The binder covered one face of a ubiquitin-like domain-containing protein from Dendrobium, where a sheet of strands presented hydrophobic side chains bordered by loops bearing lysine and arginine. The binder was a helical miniprotein of 93 residues.

Target sequence, possibly a single domain of the protein: MLMAKLYQHQLKSLIMKMQIFVKPPKGNRFILQVEPSETIYNIKVMIKDKQGIRIDKQRLIYARKELEDGRTLAYYNIQKDNTIYLVVCLQGGMTSKNYVGGAFLIL

Starting binder sequence: ERQVIRALQRILRRLEQQEQQEQQNEQQQEQEEEENLQLIEEYYDEIDQDEAYIYYLLVRRRRLRGRRRRRMIRRLIRLVRIAIRRRIRRLRQ

In silico complex, binder last:
């Protein structure tokens, strides 16, 4: 009886997760396994864990709207296999931003 | 490189038209905004992070009106011009 309840819980958790894509600039899309109840903040934590990008430098866009940290994927109707766009705000010093990718940016 | 430059040049032309246009109706302006967003999304795998920031600003501009919108359009024009010059330099080396 208890083992059947644990199995049902594990099965429910598995089917509640969905695959979404994150599309960075100049790079391959990558996959996150998420639940619709995930907050945007938690998505940014997952991206930091996979890509090493600080949360405060991340901007996420879906359906041409910026995603707010306190809202969920469900709030934005982000569903299985949907793609969200990642923008990385390079507010570091001149050195890192100026030499990566062969581009020079003067702000 | 050449395809991204052409896309950025089309975006720039549309932004310059928006800066000077007070006679276009709102539907045409909204359509041009959507076309710019679609164009940069089409090349997202090829753009740099500073050009992705232009995409972010294009998205944010949609919520702006009046003086703030006009300021953002001028900012976007400057940033796109910088991005075009940078890419042209890369082609010439």
């Amino acid at each position: 009886m208890l083992m059947a309840k644990l199995y049902q819980h594990q099965l429910k958790s598995l089917i509640m997760k969905m695959q979404i894509f994150v599309k960075p600039p100049k790079g391959n899309r990558f996959i996150l396994q998420v639940e619709p109840s995930e907050t945007i903040y938690n998505i940014k934590v997952m991206i930091k864990d996979k890509q090493g990008i600080r949360i405060d430098k991340q901007r996420l866009i879906y359906a041409r709207k910026e995603l707010e940290d306190g809202r969920t994927l469900a709030y934005y109707n982000i569903q299985k296999d949907n793609t969200i766009y990642l923008v990385v705000c390079l507010q570091g010093g001149m050195t890192s931003k100026n030499y990566v990718g062969g581009a020079f940016l003067i702000l | 490189e050449r395809q991204v430059i052409r896309a950025l040049q089309r975006i720039l032309r549309r932004l310059e038209q928006q800066e000077q246009q007070e006679q276009q109706n709102e539907q045409q302006q909204e359509q041009e905004e959507e076309e710019n967003l679609q164009l940069i999304e089409e090349y997202y795998d090829e753009i740099d992070q500073d050009e992705a920031y232009i995409y972010y600003l294009l998205v944010r501009r949609r919520r702006l009106r009046g003086r703030r919108r006009r300021r953002m359009i001028r900012r976007l024009i400057r940033l796109v011009r910088i991005a075009i010059r940078r890419r042209i330099r890369r082609l010439r080396q």

Every structure and every effect on binding described here was computed, not measured. Each mutant was built from and compared with the template, meaning the best design up to that point.

## Mutant 1: positions 17, 37 and 68

The first mutant combined p.Gln17Arg, p.Leu37Phe and p.Arg68Glu. Leu37, in the binder's second helix, had packed against target Arg64, whereas Gln17 and Arg68 had no lasting contact with the target. Under these replacements, predicted affinity moved upward, and all three entered the template. Phe37 still lay against Arg64, and the other two positions remained unengaged. An aromatic ring can pair well with an arginine side chain, but the gain could not be assigned to any one replacement.

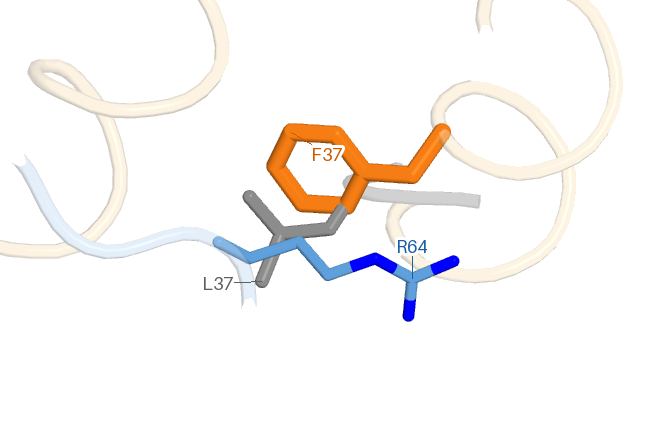
The p.Leu37Phe site with target Arg64; in the close-ups, the old side chain is gray, the new one orange and target residues blue. Only one of the repeated predictions is pictured each time, with dashes for its possible hydrogen bonds; only those that persist from model to model count as bonds in the text.

## Mutant 2: position 49

The replacement p.Gln49Glu altered a third-helix residue that had rested on target Val88 and Leu90. The mutant was a comparable predicted binder to the template and was not retained. Glu49 kept the contact with Leu90 but not Val88. Glutamate and glutamine are similar in shape, and probably neither made much use of these hydrophobic neighbors.

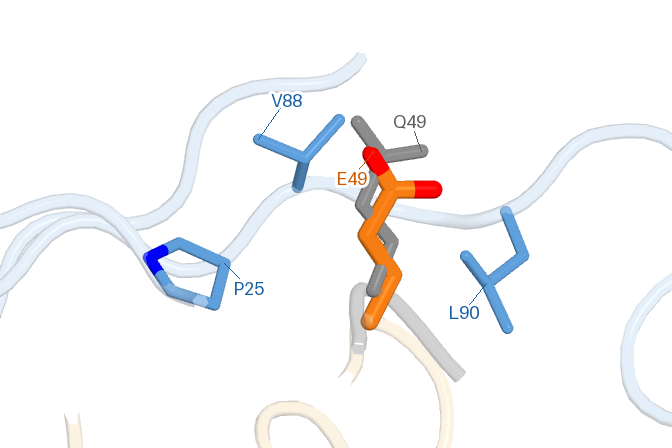
The p.Gln49Glu site with target Pro25, Val88 and Leu90.

## Mutant 3: positions 45, 60 and 78

Here p.Asp45Tyr accompanied p.Arg60Glu and p.Arg78Leu. The binder's loop residue Asp45 had formed a salt bridge with target Lys23; neither arginine had engaged the target steadily. With this set, the target was expected to be held far more weakly, and the template stood. No reliable binding arrangement emerged. Removing an acid beside a lysine was a plausible cause, although the other replacements might have disturbed the binder's own helices.

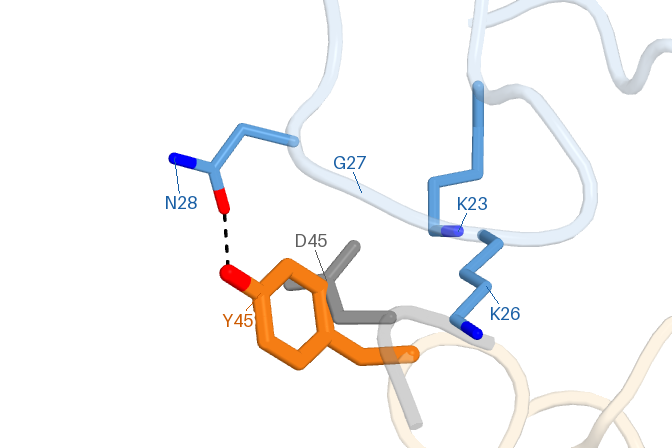
The p.Asp45Tyr site with target Lys23, Lys26, Gly27 and Asn28.

## Mutant 4: position 82

The replacement p.Ile82Arg fell in the fourth helix, where the isoleucine had no regular target partner. Predicted affinity did not move appreciably, and Ile82 was kept. Arg82 only grazed target Leu105 and Ile106, near the end of the chain, and such glancing contact presumably added little.

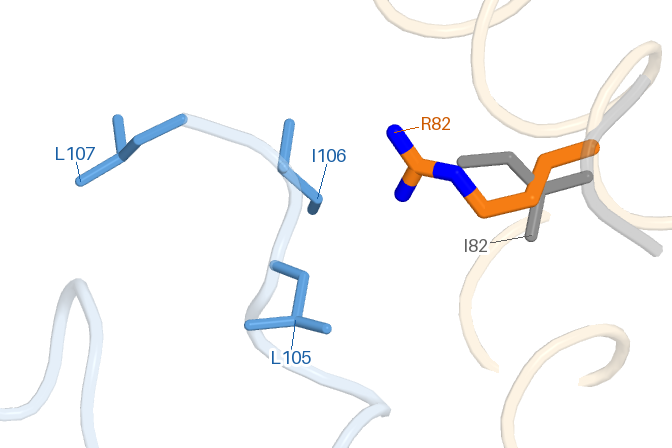
The p.Ile82Arg site with target Leu105, Ile106 and Leu107.

## Mutant 5: positions 53, 78 and 79

This mutant carried p.Tyr53Phe, p.Arg78Lys and p.Leu79Pro. Tyr53, in the third helix, had packed on target Cys89, while the two fourth-helix residues had made no steady target contact. It was a far weaker predicted binder than the template and was discarded. The complex could not be modelled with confidence. Proline lacks the amide hydrogen needed for helical hydrogen bonding, making Pro79 a suspect, but the loss of the tyrosine hydroxyl was not tested separately.

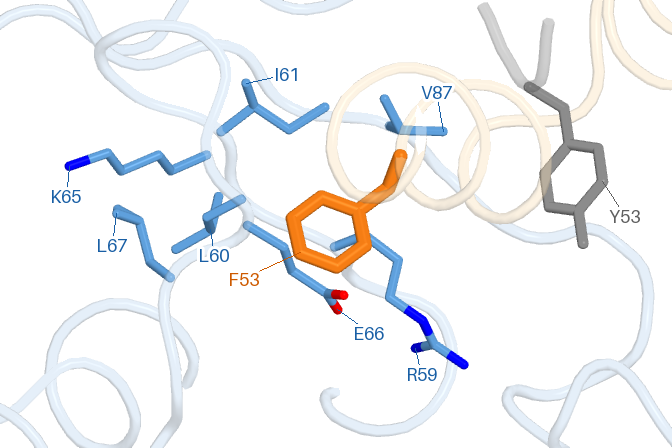
The p.Tyr53Phe site, with the mutant laid onto the earlier design's pose, beside target Arg59, Leu60, Ile61, Lys65, Glu66, Leu67 and Val87.

## Mutant 6: position 82

In p.Ile82Leu, the unengaged isoleucine of the fourth helix was exchanged for its isomer. The modelled grip on the target was about equally tight, so the template was unchanged. Leu82 packed against target Tyr99. Since arginine had also made little difference, position 82 appeared to be peripheral: a new contact there did not amount to a better design.

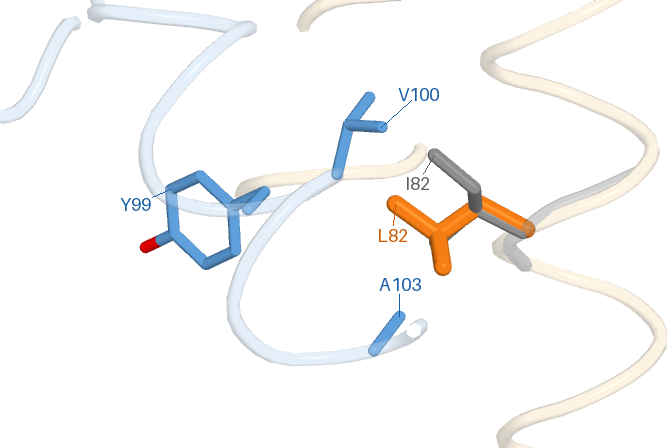
The p.Ile82Leu site, with the old binder laid onto the new pose, beside target Tyr99, Val100 and Ala103.

## Mutant 7: position 75

The replacement p.Arg75Leu removed a fourth-helix charge that had no consistent partner on the target. Computed affinity stayed about level, and the replacement was not carried forward. Leu75 found no partner either, but the binder shifted, with its Tyr53 gaining contact with target Tyr99 and its Tyr56 a hydrogen bond to target Arg59. The two arrangements seemed to be of similar merit.

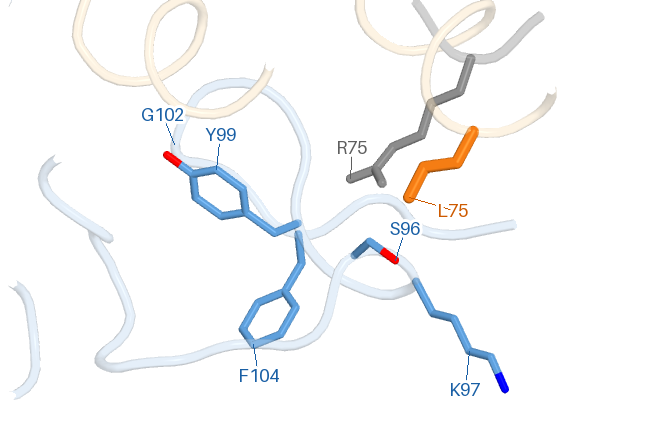
The p.Arg75Leu site with target Ser96, Lys97, Tyr99, Gly102 and Phe104.

## Mutant 8: positions 37, 44 and 53

The replacements p.Phe37Asp, p.Tyr44Trp and p.Tyr53Gln altered three aromatic residues of the binder. Phe37 had touched target Arg64, and Tyr53 target Cys89. Tyr44, in a loop, had nestled against target Lys23, Pro24, Pro25 and Tyr85, hydrogen bonding to the Leu86 backbone and, through its own backbone, to that of Lys26.

The mutant was a far weaker predicted binder and was set aside. It yielded no dependable model of the complex. Tryptophan might have fitted poorly in the tyrosine's niche, and the other replacements removed packing surface, but their effects could not be separated.

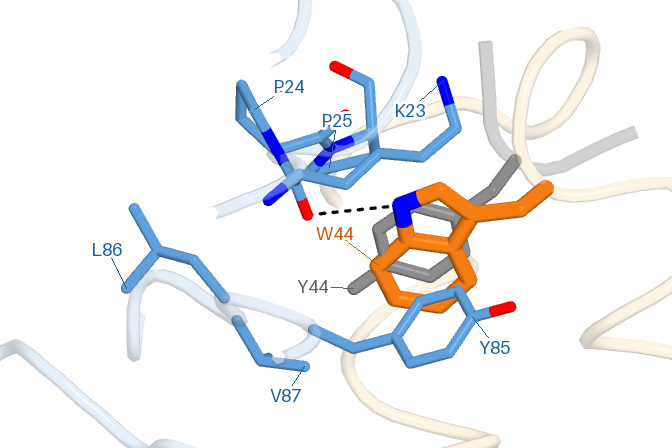
The p.Tyr44Trp site with target Lys23, Pro24, Pro25, Tyr85, Leu86 and Val87.

## Mutant 9: position 78

The replacement p.Arg78Gln neutralized a fourth-helix residue without a stable target contact. The target was expected to be held about as tightly as before, and Arg78 stayed. Gln78 likewise remained unengaged. The arginine thus seemed dispensable, which hinted that the other replacements in mutants 3 and 5 were more likely to have caused those losses.

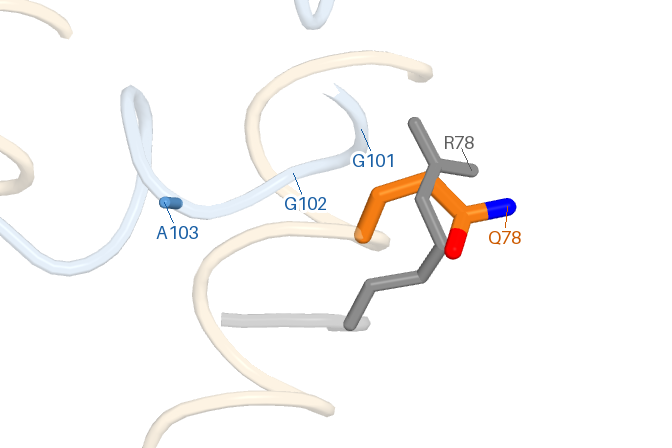
The p.Arg78Gln site with target Gly101, Gly102 and Ala103.

## Mutant 10: position 53

On its own, p.Tyr53Arg replaced the ring that had leaned on target Cys89. Predicted affinity moved sharply downward, and the tyrosine was retained. The binder no longer had a well-defined placement. A flexible, charged side chain was probably ill suited to this largely nonpolar patch. The result raised the possibility that position 53 had also contributed to the losses in mutants 5 and 8.

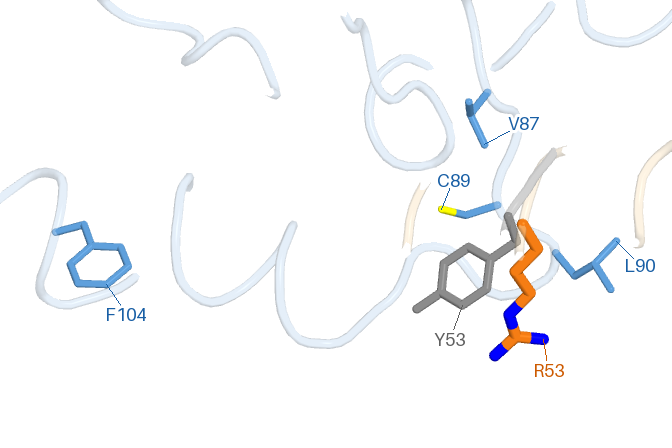
The p.Tyr53Arg site with target Val87, Cys89, Leu90 and Phe104.

## Mutant 11: positions 41, 45 and 78

This mutant joined p.Glu41Asp, p.Asp45Glu and p.Arg78Lys, each preserving charge. Glu41, in the second helix, had formed a salt bridge with target Arg64 and packed on target Tyr85. Asp45 had paired with target Lys23, and Arg78 had no steady partner. The mutant was a far weaker predicted binder and was dropped, with no trustworthy complex to inspect. Charge alone was evidently insufficient. Aspartate, shorter by a methylene group, might have fallen short of Arg64, although that replacement was not isolated.

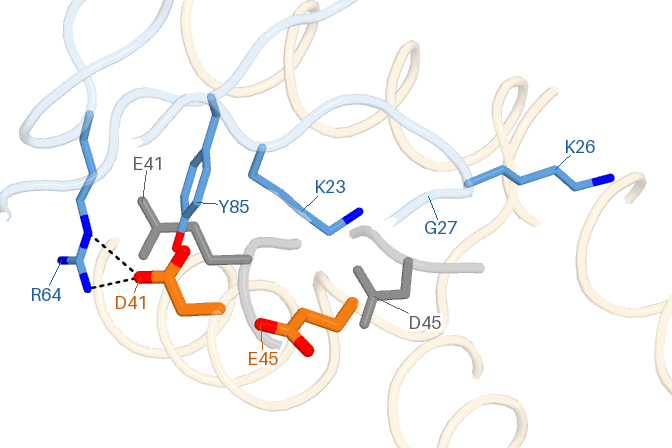
The p.Glu41Asp and p.Asp45Glu sites with target Lys23, Lys26, Gly27, Arg64 and Tyr85.

## Mutant 12: position 41

The replacement p.Glu41Met put an uncharged side chain of similar length where glutamate had engaged target Arg64 and Tyr85. The expected hold on the target was far weaker, and the template stood. The docking was too uncertain to assign contacts. Methionine could in principle pack on a tyrosine but could not form a salt bridge, suggesting that this site needed a carboxylate as well as reach.

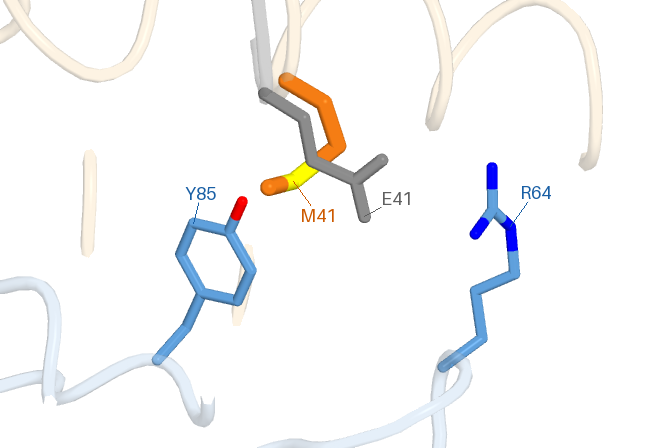
The p.Glu41Met site with target Arg64 and Tyr85.

## Mutant 13: position 14

The replacement p.Arg14Asn lay in the first helix, where the arginine had no persistent contact with the target. Predicted affinity moved upward, and the mutant became the template. Asn14 did not engage the target either, so the contacts offered no explanation for the gain.

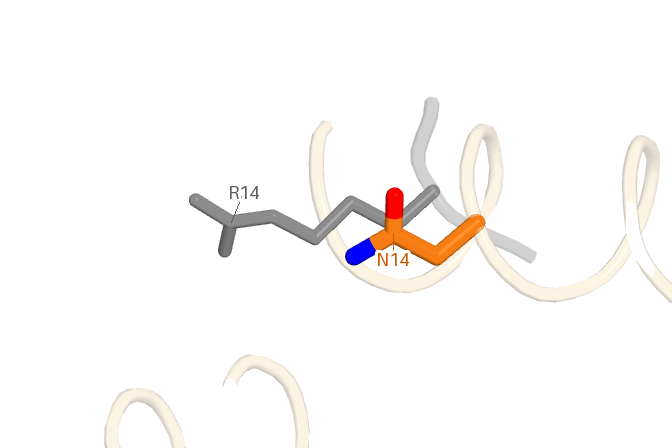
The p.Arg14Asn site, with no target residue near enough to be drawn.

## Mutant 14: positions 44, 45 and 52

Here p.Tyr44Glu, p.Asp45His and p.Ala52Trp were combined. Tyr44 had occupied its niche among target Lys23, Pro24, Pro25 and Tyr85, with hydrogen bonds to the Lys26 and Leu86 backbones. In this template, Asp45 had only brushed target Lys23, Lys26 and Gly27, and Ala52, in the third helix, had sat against Pro25. The mutant was a weaker predicted binder and was not kept.

Glu44 retained only Tyr85, packing and hydrogen bonding to it, while His45 skimmed Lys23. Trp52 lay against Lys23, Pro25 and Tyr85, all former partners of Tyr44. The binder shifted: its Gln49 moved from target Leu90 to Pro25, its Ile47 lost a backbone hydrogen bond to target Lys26, and its Tyr56 lost a hydrogen bond to target Glu66. The new ring may have partly filled the vacated niche without restoring the hydrogen bonds around it.

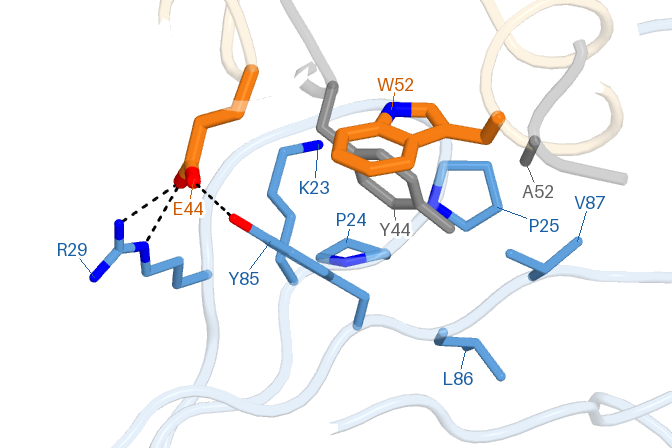
The p.Tyr44Glu and p.Ala52Trp sites with target Lys23, Pro24, Pro25, Arg29, Tyr85, Leu86 and Val87.

## Mutant 15: position 21

The replacement p.Gln21Asn shortened a binder loop residue that had no steady target contact. The target was expected to be held more tightly, and Asn21 entered the template. It too lacked a target partner. Asparagine often suits turns and might have helped the loop, but nothing at the interface accounted for the result.

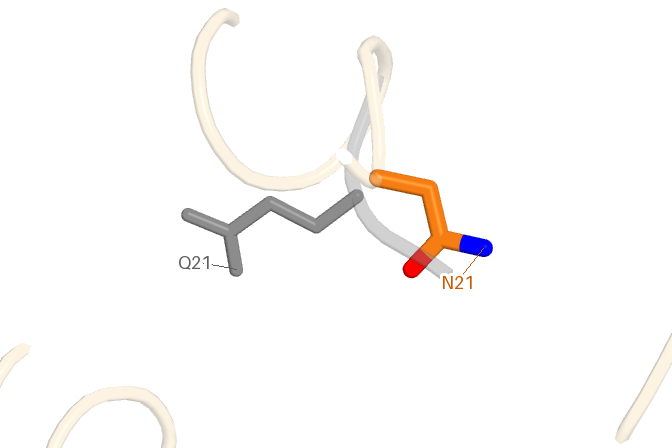
The p.Gln21Asn site, with no target residue near enough to be drawn.

## Mutant 16: position 41

The replacement p.Glu41Arg reversed the charge of the residue that had paired with target Arg64 and rested on Tyr85. Computed affinity fell steeply, and Glu41 stayed. No credible binding geometry was obtained. Repulsion from Arg64 might have contributed, but neutral methionine had also fared very poorly, so loss of the salt bridge was the simpler inference.

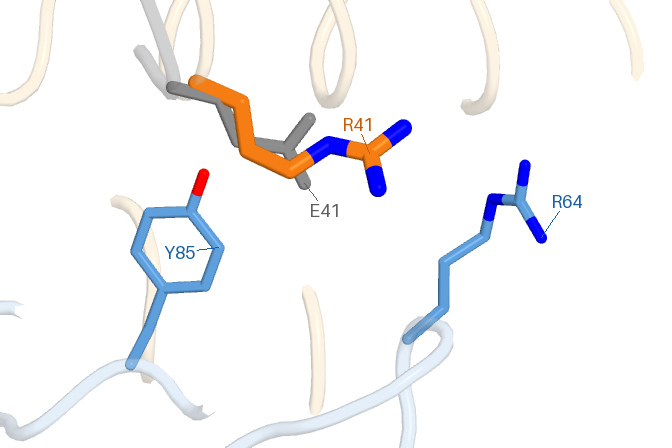
The p.Glu41Arg site with target Arg64 and Tyr85.

## Mutant 17: position 49

The replacement p.Gln49Trp introduced a large ring where glutamine, in this template, had packed only on target Val88. The mutant was a stronger predicted binder and became the template. Trp49 kept Val88 and also reached target Pro24, Pro25 and Tyr99, although binder Tyr56 lost its packing on target Ile61. The broad indole probably covered nonpolar surface that neither glutamine nor glutamate could exploit.

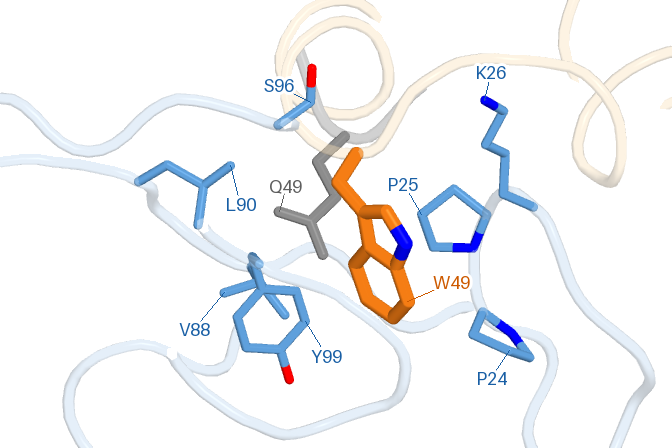
The p.Gln49Trp site with target Pro24, Pro25, Lys26, Val88, Leu90, Ser96 and Tyr99.

## What the predictions favored

Mutant 17 was the best design overall, ranking far above the start in predicted binding, with a confidently modelled interface. It carried p.Arg14Asn, p.Gln17Arg, p.Gln21Asn, p.Leu37Phe, p.Gln49Trp and p.Arg68Glu.

Final binder sequence: ERQVIRALQRILRNLERQEQNEQQNEQQQEQEEEENFQLIEEYYDEIDWDEAYIYYLLVRRRRLRGRERRRMIRRLIRLVRIAIRRRIRRLRQ

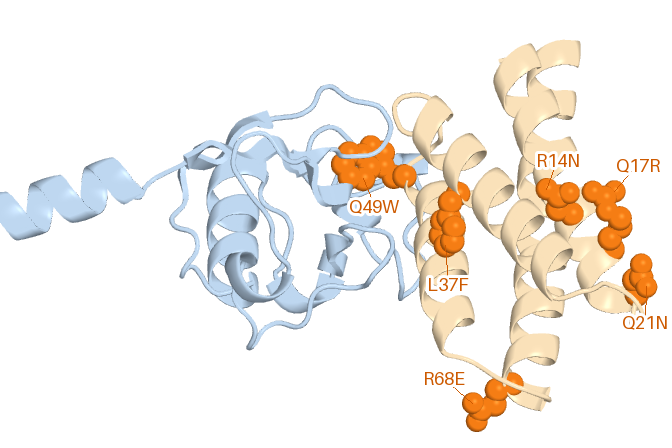
The final complex, with the target pale blue, the binder pale orange and side chains that differ from the start shown as orange spheres.

The predictions favored acids facing the target's basic rim. The strongest evidence was for binder Glu41, paired with target Arg64 and flanked by Glu34 and Phe37; Asp48 paired with target Lys26. Over the nonpolar surface, they favored aromatic side chains: tryptophan at 49 against the target's prolines, Val88 and Tyr99, tyrosine at 53 against Cys89 and, on evidence only from combined replacements, tyrosine at 44 beside Tyr85. The binder's Ala52, Tyr55, Tyr56 and Val59 covered the sheet around target Ile61, Tyr85 and Val87, while Ile47 and Arg62 hydrogen bonded to the target backbone, though none of these was tested alone.

The clearest things to avoid were a neutral or positive residue at 41 and arginine at 53. More tentatively, the predictions disfavored shortening Glu41, remodelling the loop at 44 and 45, and placing proline within a helix. Single replacements at 75, 78 and 82 offered little, whereas asparagines at 14 and 21 were favored without any steady contact with the target.